Interviewer: The target is acyl carrier protein from Methylobacterium, with this sequence: MTPPTSTSSRSDRGAVEAAARATFARLVETWGRPDLENPGPEDDVYERLDSFAVVELLLETESEIERTVGRYVPLANESILDSTKSPLRRFQGWIDYVAETVEHG

The starting binder is a nanobody of 117 residues: QVQLVESGGGLVQAGDSLRLSCAASGRTDRIYAWGWFRQAPGKERERVASIFVDFDTPDYADSVKGRFTISRDNAKRTLYLQMNTLKPEDTAVYYCAALVRRANTYWGQGTQVTVSS

Predicted starting complex, target first:
């Protein structure tokens, strides 16, 4: 009997979400920002980060996703830095953005 | 593998200017963003200024707007921070940082800026 294989893009989603969450937690520690630990799904992370930190989060997440899924999926685009449209306006929105981008990428 | 080396720090009086430089070596073609940070004794490290390669638009902390200017010279692979009208509260170790795509964030060792009143 062979175990089910994860051949669909959706079977990677849990691992991708875990990777994105782990990357954020690691960066919070590196930044010395305990105020950002354990964000709730509706927390506005964009408001709490400067633009350099947003881009750092983006690029570190790309690297961790590459290690997780074995292929490079670019996450960077100008909408991430847009104050009204950024998925970082809701922490769950960021997690969903990463997962959906990997799924379609 | 990017190395960053800051220079230009020193002891100056309030009102003086200084120019910091950050020379990059190694695989610098993948640098996506540059930043200047500072850390004063007993305080958290804070971002001073940043510039993104694709946008070439500087971003500044409120405390330094109008006094500090970030710039870069791609040919020399060097980042600059022109600091005018220095104040004692600008006293800190200043660090250069680079965000390298598909790699780590790299930091320099820092350069001390001390502004006496």

Where do they meet?

Designer: Mainly along a helical stretch of the target, where Phe52, Val55 and Leu59 form a hydrophobic patch bordered by acidic residues such as Asp50 and Glu56. The binder covers it with its three CDR loops and part of its framework. Numbering runs sequentially along each chain, with no antibody scheme, and both chains have a Phe52. All structures and binding effects here are predictions, not experimental findings.

Interviewer: Each trial edits the best design so far, the template. We begin with A97L in CDR3, where the binder's Ala97 grazes target Phe52. Does it weaken the interaction?

Designer: Yes, the predicted interaction weakens, and the binder has no reliable placement on the target. There may be room for little more than a methyl group beside that ring. Ala97 stays.

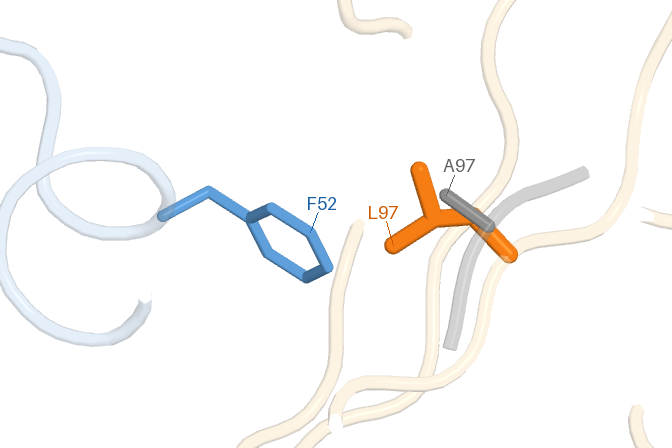
A97L beside target Phe52, with the old side chain in gray, the new one in orange and the target in blue. Dashes in these pictures mark polar contacts in a single prediction; some don't hold up in repeat predictions, and the text doesn't count them.

Interviewer: Leu99, also in CDR3, rests against target Phe52, Val55 and Glu56. What does L99Y do to the binder's affinity?

Designer: It lowers predicted affinity sharply. The pose becomes too uncertain to read contacts from, but leucine sits in the middle of the patch, where a longer, rigid tyrosine probably cannot fit. The template keeps Leu99.

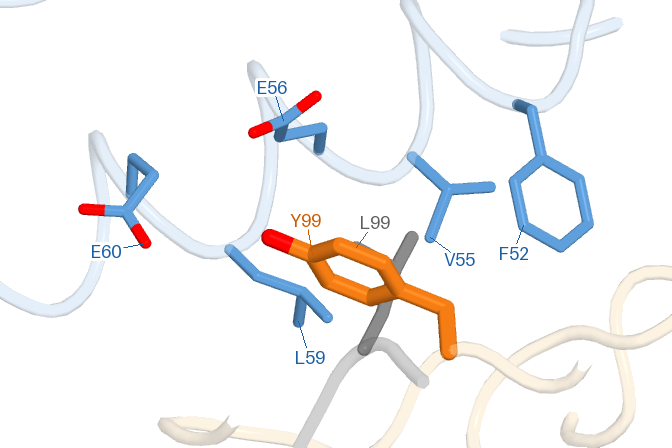
L99Y with target Phe52, Val55, Glu56, Leu59 and Glu60.

Interviewer: Tyr32 in CDR1 touches target Val55 and Leu59. Put simply, what does Y32W do to affinity?

Designer: It reduces the computed affinity, again without a dependable pose. The larger indole may crowd the target helix. The template is unchanged.

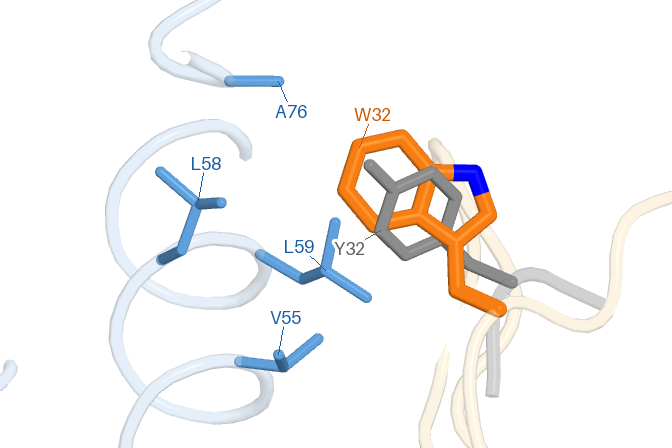
Y32W with target Val55, Leu58, Leu59 and Ala76.

Interviewer: Asn104 in CDR3 only brushes target Glu60. Does N104D weaken the interaction?

Designer: Yes, binding is predicted to weaken, and no clear arrangement emerges. Aspartate is about the size of asparagine but negatively charged, so repulsion from that glutamate is a plausible cause. Asn104 remains.

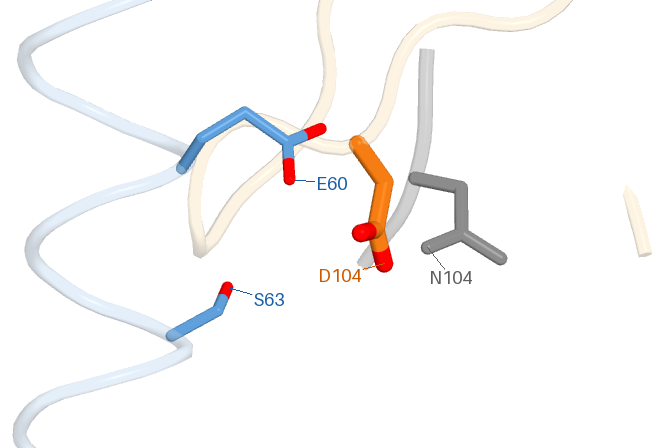
N104D laid onto the template's pose, with target Glu60 and Ser63.

Interviewer: Ala33 in CDR1 just reaches target Phe52. What does A33I do to affinity for the target?

Designer: It raises predicted affinity, and A33I enters the template. Ile33 lies against target Ser51, Phe52 and Val55, probably filling space that alanine leaves empty.

The pose also shifts. Binder Ser50 gains a hydrogen bond to target Ser51, while binder Arg47 loses its salt bridge to target Asp50. The binder's Phe52 leaves target Ser51 and Phe52 and picks up Leu58 and Leu81, so some of the benefit may come from this reseating.

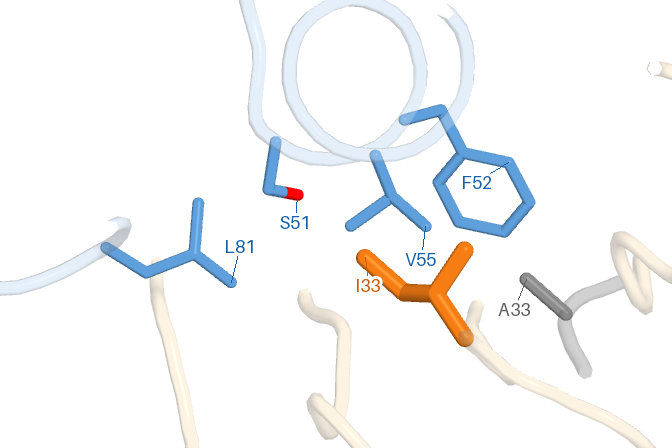
A33I with target Ser51, Phe52, Val55 and Leu81.

Interviewer: Next door, binder Trp34 has marginal contact with target Phe52. What does W34I do to affinity?

Designer: It reduces modelled affinity, so Trp34 stays. Isoleucine makes the same faint contact, but the binder's Phe52 loses touch with target Leu58. The tryptophan may act indirectly, supporting the loops that face the target.

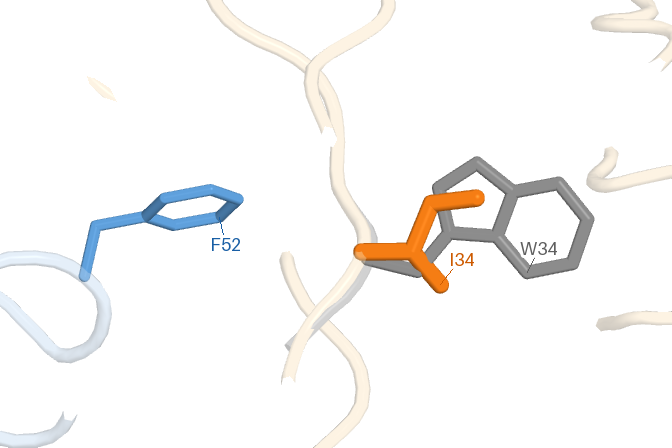
W34I beside target Phe52.

Interviewer: Now Y32A, T57I, A103I and T105Y come together. In the current template, Tyr32 touches target Leu59, and Ala103 in CDR3 meets target Glu56 and Glu60. Thr57 in CDR2 and Thr105 in CDR3 have no consistent contact. Does the set weaken the interaction?

Designer: No, the predicted interaction tightens, and all four edits carry forward. Ala32 only skims target Val55 and Leu59, Ile57 reaches target Glu78, and Ile103 covers target Leu59 and Glu60. Tyr105 lies against target Phe52 and Glu56, hydrogen-bonding to the latter. Binder Arg101 also gains contact with target Leu59 and a salt bridge to Glu62.

The larger side chains plausibly bury more of the patch's rim, but no single edit can take the credit.

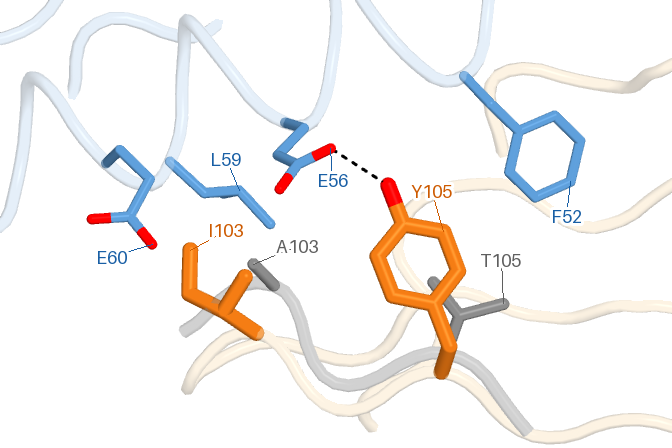
A103I and T105Y with target Phe52, Glu56, Leu59 and Glu60.

Interviewer: Another set combines F52W, F55L, I57F and L99V. In CDR2, binder Phe52 touches target Val55, Leu58 and Leu81, Phe55 lies along target Ala76, Asn77 and Glu78, and Ile57 meets that same glutamate. Binder Leu99 spans target Phe52, Val55, Glu56 and Leu59. What do these edits do to affinity?

Designer: They lower predicted affinity greatly, and none is kept. Trp52 adds target Ala76, Asn77 and Ile80, and Phe57 adds target Leu81. However, Leu55 loses target Ala76, and Val99 retains only target Phe52. Extra contact with the target's loop may not make up for thinner packing on its helix, though the four effects cannot be separated.

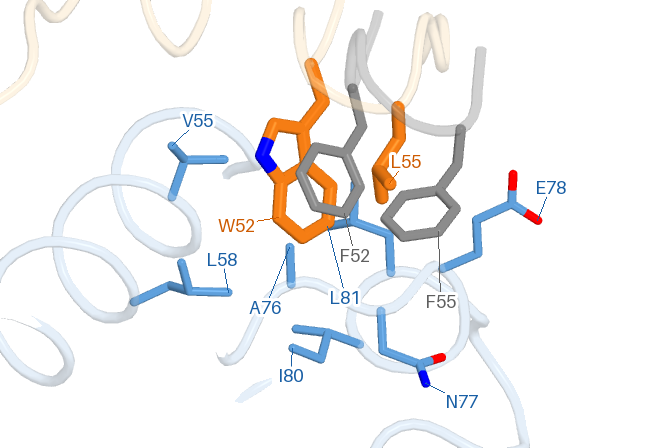
F52W and F55L with target Val55, Leu58, Ala76, Asn77, Glu78, Ile80 and Leu81.

Interviewer: With binder Phe52 still against target Val55, Leu58 and Leu81, what does F52L alone do to affinity?

Designer: It leaves computed affinity about where it is. Leucine keeps only the contact with target Leu81, which suggests that a smaller hydrophobic group can serve and the ring is not essential. The template retains phenylalanine.

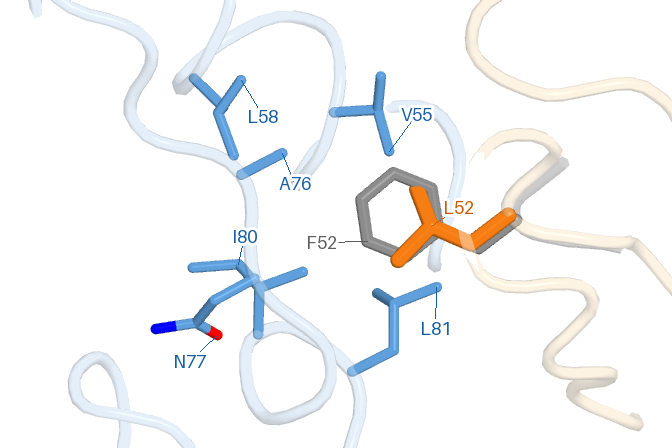
F52L with target Val55, Leu58, Ala76, Asn77, Ile80 and Leu81.

Interviewer: Binder Ile33 sits on target Ser51, Phe52 and Val55. Does I33L weaken the interaction?

Designer: Yes, the predicted weakening is large. Leu33 keeps target Phe52 and Val55 but loses Ser51. Binder Arg47 gains contact with target Phe52, while binder Arg101 loses both target Leu59 and the salt bridge to Glu62. Since leucine and isoleucine are isomers, shape is the likely cause: branching next to the backbone seems to suit this spot. Ile33 stays.

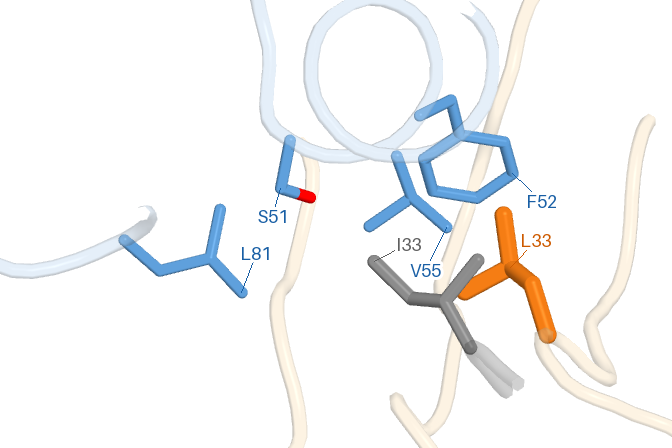
I33L with target Ser51, Phe52, Val55 and Leu81.

Interviewer: Val100 in CDR3 makes glancing contact with target Leu59. What does V100T do to the binder's affinity?

Designer: It raises predicted affinity, and Thr100 joins the template. Threonine swaps a methyl for a hydroxyl and touches target Leu59 just as lightly, while binder Arg101 loses its contact with that leucine. The contacts do not explain the gain.

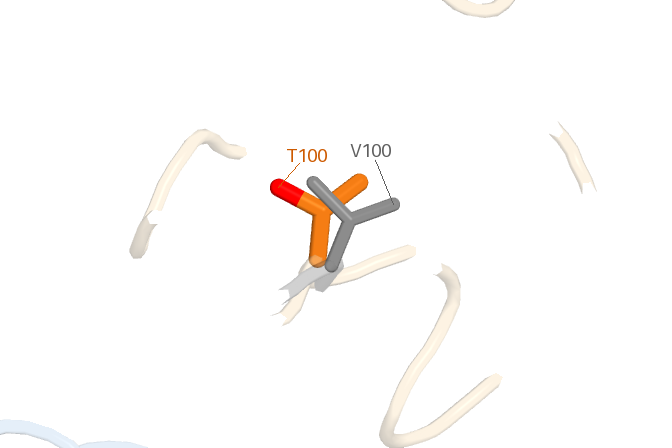
V100T, with no target residue close enough to be drawn.

Interviewer: Binder Tyr105 touches target Phe52 and Glu56, with a hydrogen bond to the glutamate. What does Y105R do to affinity?

Designer: It reduces expected affinity. Arginine still reaches target Phe52 and forms a salt bridge with Glu56, but no longer packs against that glutamate. The charge pair probably cannot replace a ring that both covers surface and positions a hydrogen bond. Tyr105 is retained.

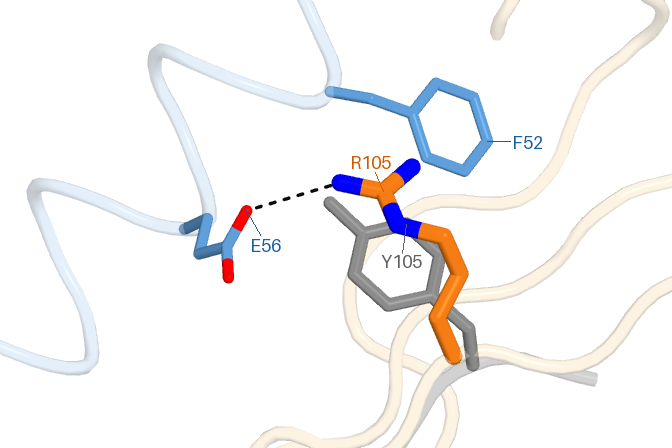
Y105R with target Phe52 and Glu56.

Interviewer: Back to binder Phe52 and its target partners Val55, Leu58 and Leu81. Does F52S weaken the interaction?

Designer: Yes, modelled binding is much weaker, and phenylalanine stays. Serine scarcely reaches target Leu81. Given that leucine is tolerated, this position appears to need hydrophobic bulk, which a small polar side chain cannot supply.

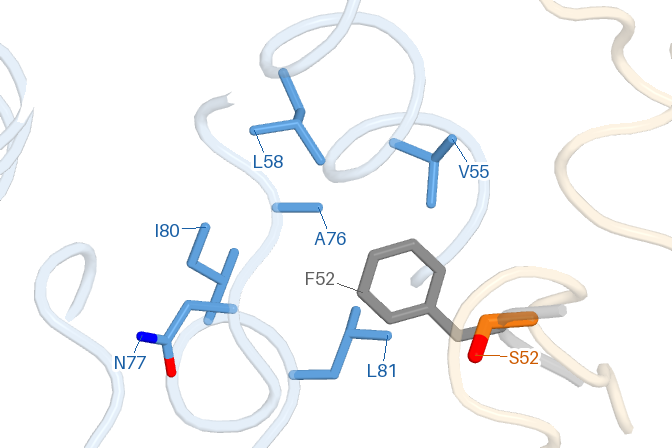
F52S with target Val55, Leu58, Ala76, Asn77, Ile80 and Leu81.

Interviewer: Consider S50K, F52M, F55G and Y105R together. Ser50 in CDR2 hydrogen-bonds to target Ser51 and touches target Phe52. Binder Phe52 covers target Val55, Leu58 and Leu81, Phe55 follows target Ala76 through Glu78, and Tyr105 meets target Phe52 and Glu56. What does this set do to affinity?

Designer: It lowers predicted affinity steeply and leaves no trustworthy pose, so the template stands. Y105R is already unfavorable alone. Lysine may also be too long for serine's place, and glycine removes the ring lying on the target's loop, but each edit's share is unknown.

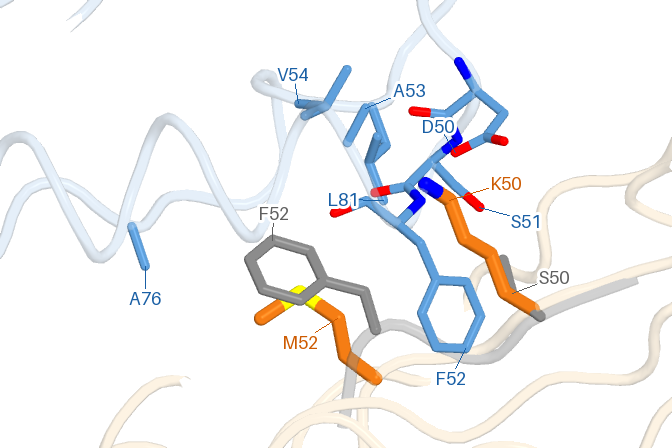
F52M and S50K laid onto the template's pose, with target residues including Asp50, Ser51, Phe52 and Leu81.

Interviewer: Asp54 in CDR2 has no lasting contact with the target. What does D54Q do to affinity?

Designer: It leaves predicted affinity essentially alone. Glutamine just grazes target Ala76, so the position is probably too peripheral for this loss of charge to matter. The edit is not carried forward.

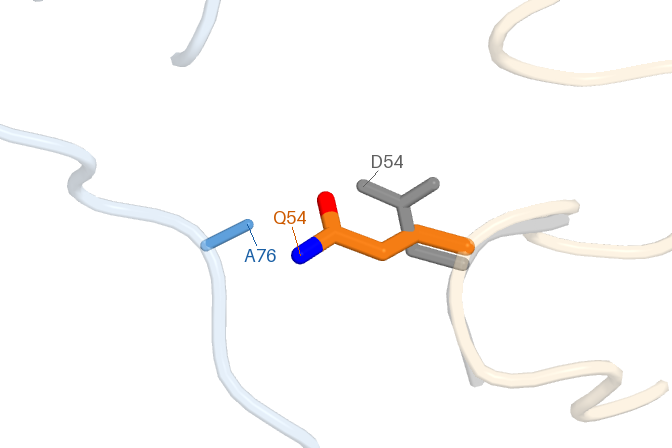
D54Q beside target Ala76.

Interviewer: Binder Ile103 rests on target Leu59 and Glu60. Does I103R weaken the interaction?

Designer: No, the computed interaction is essentially unaffected. Arginine keeps both contacts and adds a salt bridge to target Glu60. Its hydrocarbon stem may stand in for isoleucine, while the cost of taking the charges out of water offsets their attraction. Ile103 stays.

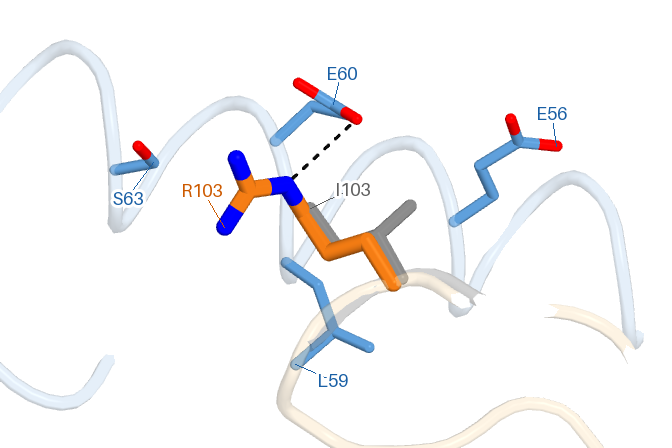
I103R with target Glu56, Leu59, Glu60 and Ser63.

Interviewer: Which design is best overall?

Designer: The one carrying Y32A, A33I, T57I, V100T, A103I and T105Y. It is predicted to bind far better than the starting nanobody, with a confidently modelled interface. Its sequence is: QVQLVESGGGLVQAGDSLRLSCAASGRTDRIAIWGWFRQAPGKERERVASIFVDFDIPDYADSVKGRFTISRDNAKRTLYLQMNTLKPEDTAVYYCAALTRRINYYWGQGTQVTVSS

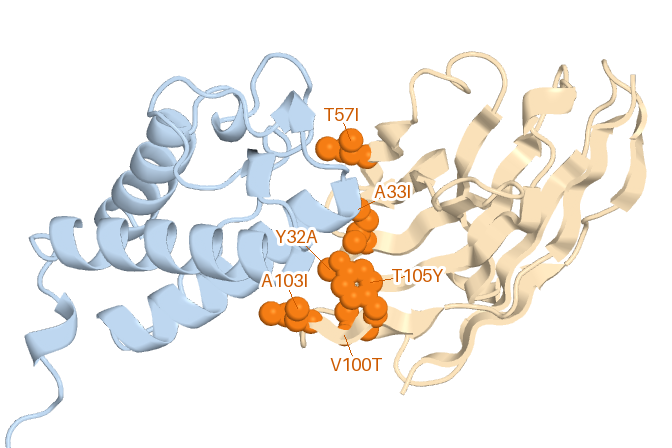
The whole final complex, with the target in pale blue, the binder in pale orange and side chains that differ from the start as orange spheres.

Interviewer: So what does this target want from a binder?

Designer: The predictions favor closely fitted hydrophobic side chains around target Phe52, Val55 and Leu59. Binder Ile33 and Leu99 form the center, with framework Phe37 and a small Ala97 also against the target's ring, and Ser50 hydrogen-bonding to target Ser51. Binder position 52 needs a sizeable hydrophobic group, such as phenylalanine or leucine, facing target Leu81, while Phe55 and Ile57 cover the target's loop around Glu78.

At the acidic rim, they favor packing, with tyrosine at binder position 105 and either isoleucine or arginine at 103. A salt bridge at those positions brings no predicted gain in itself. The binder changes to avoid are extra bulk at 32, 97 or 99, leucine at 33, isoleucine in place of Trp34, serine at 52, and a negative charge at 104, beside target Glu60.